A minibinder for a YbgC/FadM family acyl-CoA thioesterase

The surface under review, on a YbgC/FadM family acyl-CoA thioesterase from Sphingomonadaceae, comprised a long beta strand, a neighbouring helix and nearby loops. All structures and binding outcomes here were computed, and none was measured in an assay.

Target sequence: MTDLSKPYRGGLVGKTHQFALTVYFEDTDTAQIVYYANYLKFMDRARTDMLQCVGIDHAAVHIEGGGAYAVAEVNIRYLRSAHVGDDLLVLTELREVRAASIRVHQRVMRGAEKLAEAEVTAAFLTPQGRPQRQPRDWMDTFNSLVVQEG

Starting binder sequence: MEVYVTIRGDFKDFDYDLVLKALNEALKHYEAGDIEGMEELVARFNEENTNDKDKPPEFLSLSIPQ

Modelled complex:
């Protein structure tokens, strides 16, 4: 039985994190087409959910003064439009783990159709905005999830 | 036709929502076939958000693969 009092959480299927969402009117322009910028917001939510799925409470770390991830670079291809009422699946795979950053590959899918594809680099920053080393247990978890391209 | 978008930011002062608004407007020009309008908007955004301090400016870059 689904517990409707709990918010939706995505999950890992193998090494690929999956995060489902439905496009609502607030996500779309007057022609009911998703704003291009909102693909990046969908991807951002998916990355936060992935952290939670592996036991990293990013919000709690930030609130306690331990730092935060910030996007340092995004390279995205926009392939097809999404419309109000579409059910989308955001796929996230870790590609690279460095001392103070991670790079992930993300796709926004509608069924088998790829709507957008991106590489995102997120840096782990001190509260003062400087790069800092990721905790070792986080890096161990991330390294266990890295997917080689190919 | 694909459009490649690169977004870079200064880690501390990166205004993601502002960049996302500019991206959305630029790509609307692209969809309408108004490449000059797209390029002018991106150039204006980058110029308005460039500063003379030592930190890198926030950038939006769009390219069309061959």
């Amino acid at each position: 039985m689904t517990d409707l009092s709990k918010p939706y959480r995505g999950g890992l299927v193998g090494k690929t994190h999956q995060f489902a969402l439905t496009v609502y009117f607030e996500d779309t322009d007057t022609a009911q087409i998703v704003y291009y910028a909102n693909y990046l917001k969908f991807m951002d939510r998916a990355r936060t959910d992935m952290l939670q799925c592996v036991g990293i409470d990013h919000a709690a770390v930030h609130i306690e003064g331990g730092g935060a991830y910030a996007v340092a670079e995004v390279n995205i291809r926009y392939l097809r439009s999404a419309h109000v009422g579409d059910d989308l699946l955001v796929l996230t795979e870790l590609r690279e783990v460095r001392a103070a950053s991670i790079r992930v590959h993300q796709r926004v899918m509608r069924g088998a159709e790829k709507l957008a594809e991106a590489e995102v680099t997120a840096a782990f920053l001190t509260p003062q905005g400087r790069p800092q080393r990721q905790p070792r247990d986080w890096m161990d978890t991330f390294n266990s999830l890295v997917v080689q391209e190919g | 036709m694909e459009v490649y978008v690169t977004i870079r930011g200064d880690f501390k002062d990166f205004d993601y929502d502002l960049v996302l608004k500019a991206l959305n407007e630029a790509l609307k020009h692209y969809e309408a076939g108004d490449i000059e309008g797209m390029e002018e908007l991106v150039a204006r955004f980058n110029e308005e958000n460039t500063n003379d301090k030592d930190k890198p400016p926030e950038f939006l870059s769009l390219s069309i693969p061959q």

The 66-residue starting binder, which had no reliably predicted placement on the target, served as the first lead. Every substitution was made in the binder, on the current lead.

Design 1. The substitutions were p.Glu2His in the first strand and p.Leu23Lys and p.Lys28Asn in the first helix, none at a position with established contacts. Together they were predicted to disfavor binding, and the lead was kept. The variant also lacked a dependable pose, so contacts could not explain the decline.

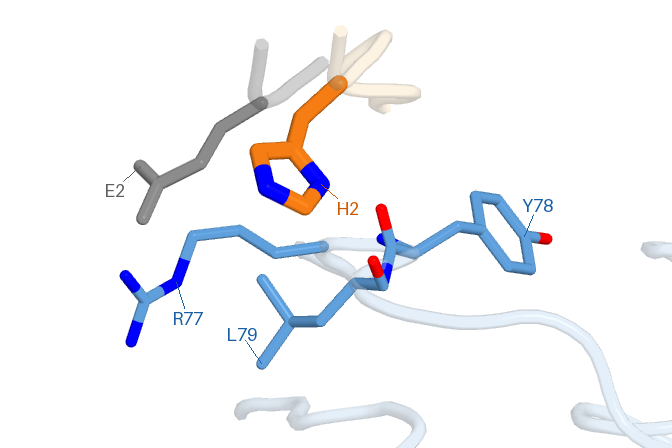
The p.Glu2His site near target Arg77, Tyr78 and Leu79, with the old side chain gray, the new one orange and target residues blue. Throughout, dashed lines are the polar contacts of just the one model drawn; the text counts only contacts that most of the models share.

Design 2. This combined p.Glu2Trp and p.Tyr4His in the first strand with p.Leu20Ile in the first helix, again without known contacts. The variant seemed, by prediction, to bind about as strongly as the current lead and was not adopted. Its placement remained uncertain.

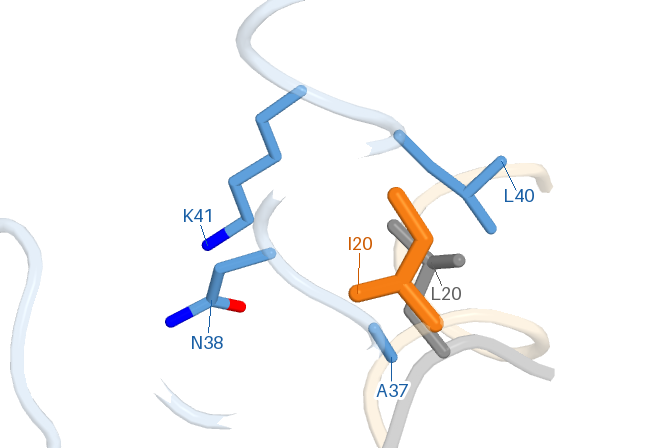
The p.Leu20Ile site near target Ala37, Asn38, Leu40 and Lys41.

Design 3. The substitutions p.Val3Ile and p.Glu31Asp altered a strand residue and a helix residue, neither with a defined partner. The computed verdict was an improved binder, which became the lead. A pose emerged in which binder Ile3 lay against target Tyr78 and hydrogen-bonded with it backbone to backbone, while binder Asp31 packed against and hydrogen-bonded to target Tyr36. The larger hydrophobe and the shorter acid may each have suited their tyrosine, but their contributions were not separated.

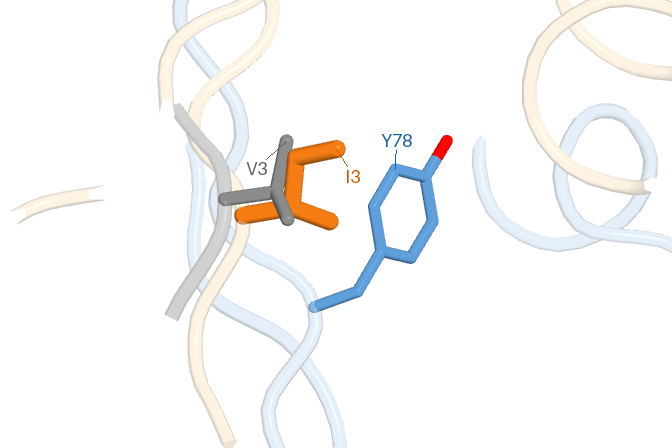
The p.Val3Ile substitution beside target Tyr78.

Design 4. Here p.Ile3Asp, p.Gly9Asp, p.Phe11Trp and p.Leu27Tyr came together. Binder Ile3 had engaged target Tyr78, and binder Gly9 the backbone of target Ala72. Binder Phe11 had covered target Ala72, Ala123, Leu125 and Pro131, and binder Leu27 had touched target Tyr36 and Tyr78. The predicted outcome was a decline, and the design was dropped. The binder shifted pose: its Asp3 had no stable partner, its Asp9 and Trp11 made backbone hydrogen bonds with target Arg130, and its Tyr27 met target Ala99 and Arg133. Added charge and bulk probably fitted the original site poorly.

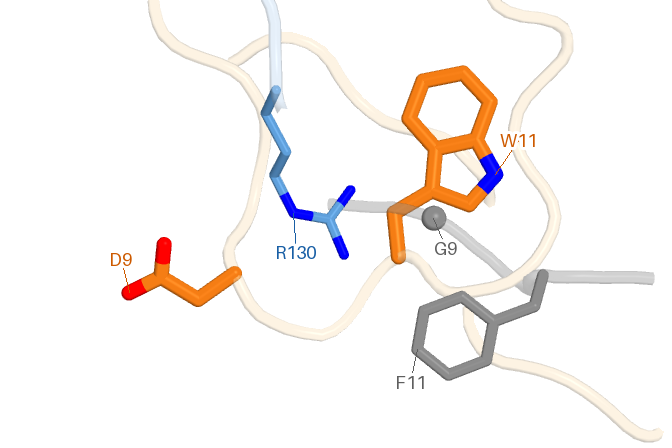
The p.Phe11Trp and p.Gly9Asp substitutions near target Arg130, with the earlier binder superposed on the variant's pose.

Design 5. The substitutions were p.Asp10Lys, at a loop position without steady contacts, p.Phe11Leu, on the target's nonpolar patch around Leu125, and p.Leu27Met, against target Tyr36 and Tyr78. Predicted binding increased, making this the lead. Binder Leu11 covered the same patch, suggesting that an aromatic ring was unnecessary there. Binder Met27 retained only target Tyr36, which binder Leu23 now also touched, and binder Lys10 had no steady partner.

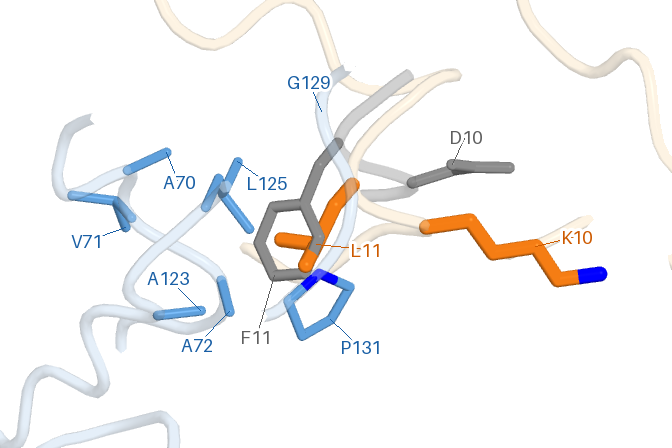
The p.Phe11Leu and p.Asp10Lys substitutions near target Ala72, Ala123, Leu125 and Pro131.

Design 6. The helix substitution p.Leu20Tyr replaced a side chain resting on target Ala37, Leu40 and Lys41. It came with p.Phe59Arg, p.Ser61Glu and p.Leu62Ile in the second strand, at positions without lasting contacts. The set was predicted to favor binding and was carried forward. Binder Tyr20 kept the same neighbours, perhaps covering them more fully with its ring. Binder Ile3 gained target Tyr36, binder Leu23 gained target Ala37, and binder Tyr16 hydrogen-bonded to the backbone of target Val71. The second-strand changes might have helped indirectly.

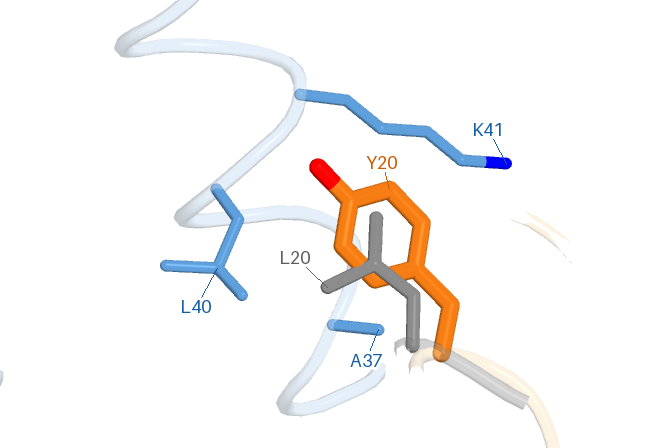
The p.Leu20Tyr substitution beside target Ala37, Leu40 and Lys41.

Design 7. This introduced p.Glu2Arg, p.Val5Gly, p.Leu11Asn and p.Met27Lys. Binder Glu2 had formed a salt bridge with target Arg77 and touched target Leu79, while binder Val5 had paired with target Ile76 and packed against it and Tyr78. Binder Leu11 had rested on target Ala72 and Leu125, and binder Met27 on target Tyr36. The variant was predicted to bind far less strongly than the current lead and was discarded. No reliable pose remained, plausibly because charge reversal beside target Arg77 coincided with the loss of hydrophobic side chains and a more flexible strand.

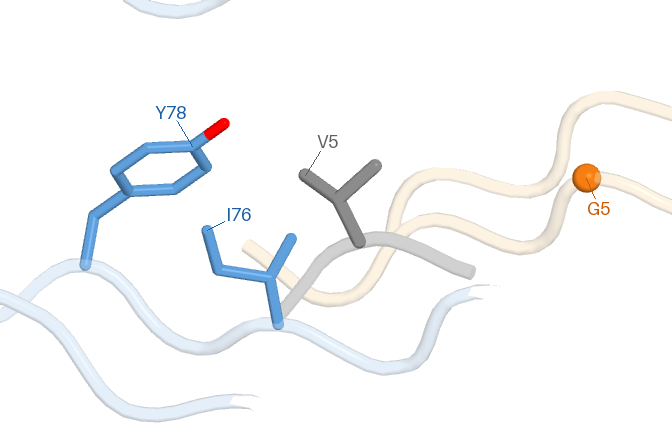
The p.Val5Gly site near target Ile76 and Tyr78, with the variant superposed on the earlier pose.

Design 8. The substitution p.Phe14Ala, at a helix position without steady contacts, accompanied p.Asp31Phe, which replaced a hydrogen-bond partner of target Tyr36. The computed verdict was an impaired binder, so the lead stood. Binder Phe31 still packed against that tyrosine but could not supply the hydrogen bond, a possible cause. Binder Tyr16 also lost its bond to target Val71, although binder Leu11 gained packing there.

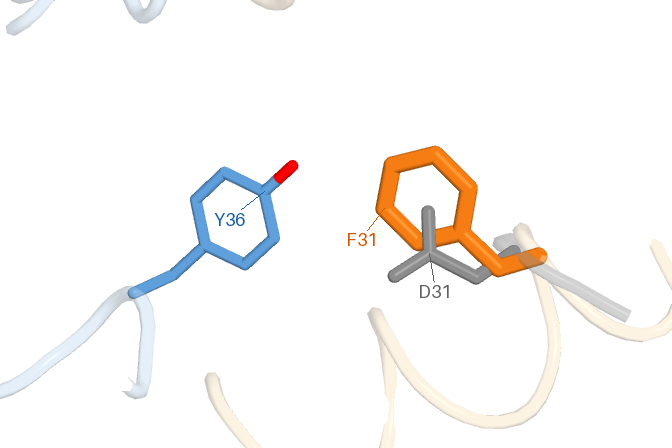
The p.Asp31Phe substitution beside target Tyr36.

Design 9. The pair p.Glu2Leu and p.Ile3Met changed the binder's contacts with target Arg77 and Leu79 and with target Tyr36 and Tyr78, respectively. The modelled outcome was a decline, and neither was kept. Binder Leu2 only grazed target Tyr78 and Leu79, while binder Met3 kept its backbone pairing but lost target Tyr36. The missing salt bridge, the lost packing or both could have been responsible.

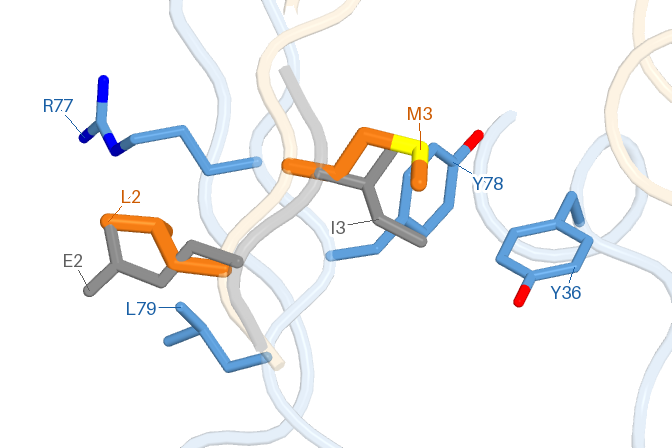
The p.Ile3Met and p.Glu2Leu substitutions near target Tyr36, Arg77, Tyr78 and Leu79.

Design 10. This combined p.Glu2Tyr, at the salt bridge, with p.Ile7Trp and p.Asn24Val. Binder Ile7 had paired with the backbone of target Val74. Binder Asn24 had packed against target Tyr35 and hydrogen-bonded to the backbone of target Tyr36 and Ala37. Predicted binding decreased sharply, leaving the lead unchanged. The variant had no dependable placement. Neither the tyrosine nor the valine could reproduce the old polar interactions, and the tryptophan may have crowded the strand.

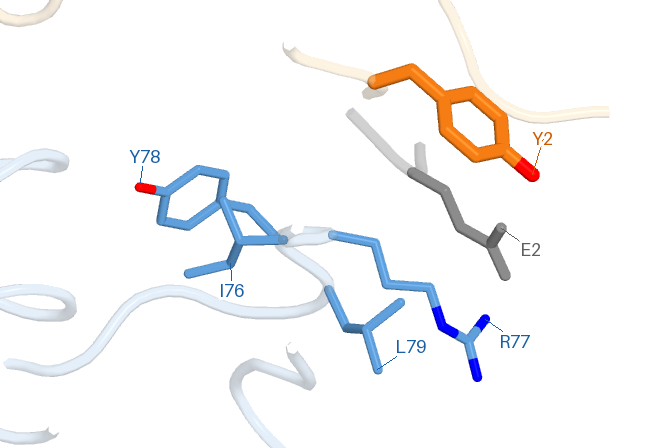
The p.Glu2Tyr site near target Arg77 and Leu79, with the variant superposed on the earlier pose.

Design 11. The substitutions p.Val5Ile, p.Tyr20Arg and p.Asn24Gly affected, in order, the contacts with target Ile76 and Tyr78, with target Ala37, Leu40 and Lys41, and with target Tyr35 to Ala37. They were predicted to disfavor binding strongly and were dropped. The pose became uncertain. Arginine placed a positive charge near target Lys41, and glycine removed the hydrogen-bonding amide, so either might have mattered more than the conservative strand change.

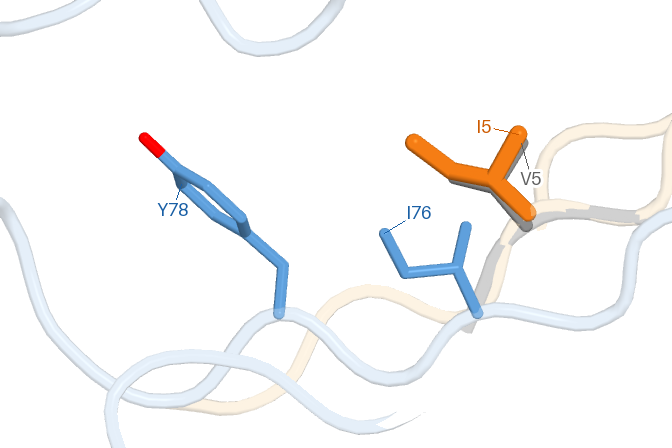
The p.Val5Ile site near target Ile76 and Tyr78.

Design 12. Here p.Lys12Ile changed a loop residue touching target Gly129, and p.Asn24His replaced the amide bonded to the backbone of target Tyr36 and Ala37. The variant seemed, by prediction, to bind less strongly than the current lead and was set aside. Binder Ile12 still touched target Gly129, and binder His24 kept target Tyr35 but lost the hydrogen bonds, a likely cost. Binder Tyr16 moved its hydrogen bond from target Val71 to Arg47, and binder Leu11 gained target Pro131.

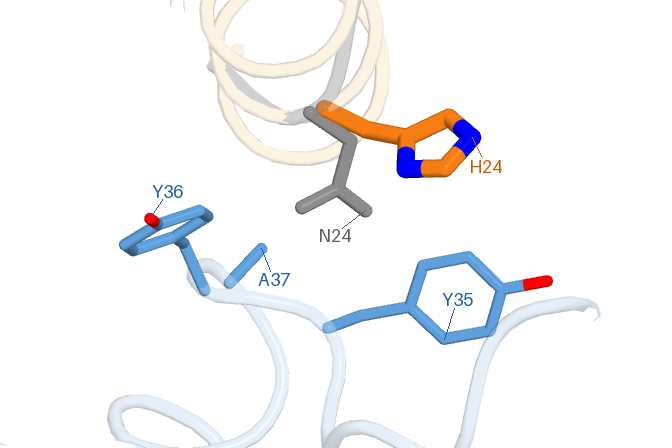
The p.Asn24His substitution beside target Tyr35, Tyr36 and Ala37.

Design 13. The substitutions were p.Glu2Gln, at the salt bridge, p.Tyr4Asp, whose old ring lay against target Arg77, and p.Leu23Ile, whose old side chain met target Tyr36 and Ala37. The computed verdict was an impaired binder, and the lead stayed. Binder Gln2 kept only target Leu79, while binder Asp4 took over the salt bridge. Binder Ile23 made only glancing contacts, and binder Ile3 lost target Tyr36. The relocated bridge and new packing of binder Thr6 and Ile7 on target Asn75 and Val74 apparently failed to compensate.

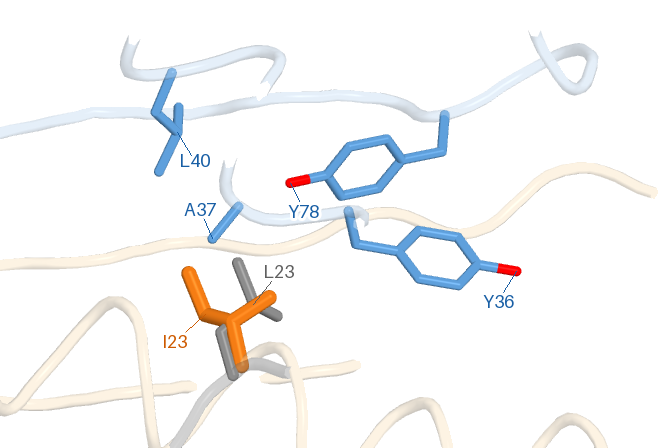
The p.Leu23Ile substitution near target Tyr36, Ala37, Leu40 and Tyr78.

Design 14. This combined p.Phe14Glu, p.Tyr16Leu and p.Lys28Ala in the first helix. Of the old residues, only binder Tyr16 had a steady contact, packing against target Val71 and bonding to its backbone. The predicted outcome was an improvement, giving a new lead. None of the new side chains held a steady contact, but binder Leu11 now packed against target Val71 and paired with its backbone. Removing the tyrosine may have made room for the loop.

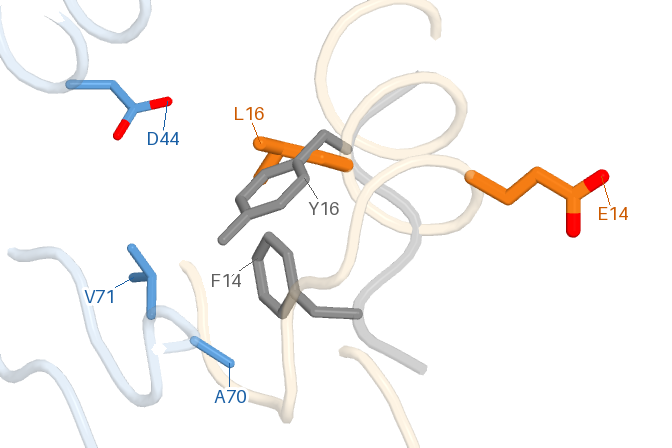
The p.Tyr16Leu and p.Phe14Glu substitutions near target Asp44, Ala70 and Val71.

Design 15. The substitutions p.Asp13Gly in the loop, p.Asp15Ala in the first helix and p.Gly37Ala in the second all replaced residues lacking stable target contacts. Predicted binding increased, and they were retained. The new residues made no steady contacts either, although binder Lys12 gained packing on target Ala70. A freer turn and helix-favoring alanines might have helped the binder's own shape.

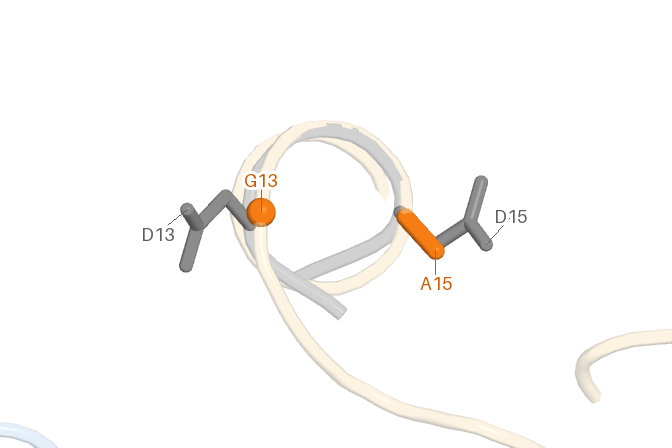
The binder around p.Asp13Gly and p.Asp15Ala, with no target residue close enough to draw.

Design 16. The pair p.Glu58Ile, in a loop, and p.Pro65Arg, in the second strand, also changed positions without lasting contacts. They were predicted to favor binding and were adopted. Neither new residue engaged the target steadily, so contacts did not explain the gain.

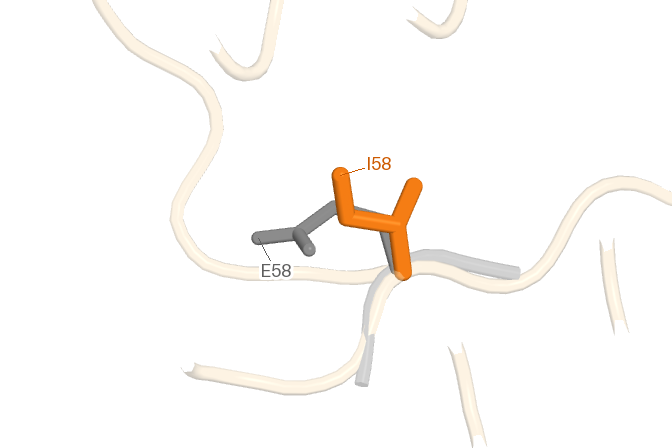
The binder around p.Glu58Ile, with no target residue close enough to draw.

Design 16 was the best overall, with a confidently modelled interface and far better predicted binding than the start. It accumulated the substitutions of designs 3, 5, 6, 14, 15 and 16.

Final binder sequence: MEIYVTIRGKLKGEALDLVYKALNEAMAHYDAGDIEAMEELVARFNEENTNDKDKPPIRLEISIRQ

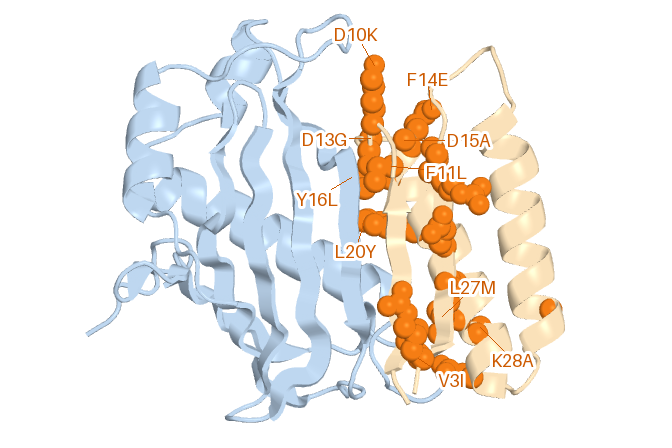
The final complex, with the target pale blue, the binder pale orange and side chains differing from the start as orange spheres.

The predictions favored a binder whose first strand and following loop paired with the target backbone, through binder Ile3, Val5, Ile7, Gly9 and Leu11 opposite target Tyr78, Ile76, Val74, Ala72 and Val71. Moderate-sized hydrophobes suited binder positions 3, 5 and 11. Polar side chains complemented the strand: binder Glu2 and Arg8 formed salt bridges with target Arg77 and Glu73, and binder Thr6 hydrogen-bonded to target Asn75, though positions 6 and 8 were never varied.

Against the target helix, the predictions favored tyrosine at binder position 20, hydrophobic leucine and methionine at 23 and 27, an asparagine at 24 to bond with the backbone of target Tyr36 and Ala37, and an aspartate at 31 for the Tyr36 side chain. They disfavored designs that removed the acid at binder position 2, replaced binder Asn24 or Asp31, put charges at 3, 20 or 27, or placed tryptophan at 7 or 11. Because substitutions always came in groups, these preferences remained inferences about individual positions.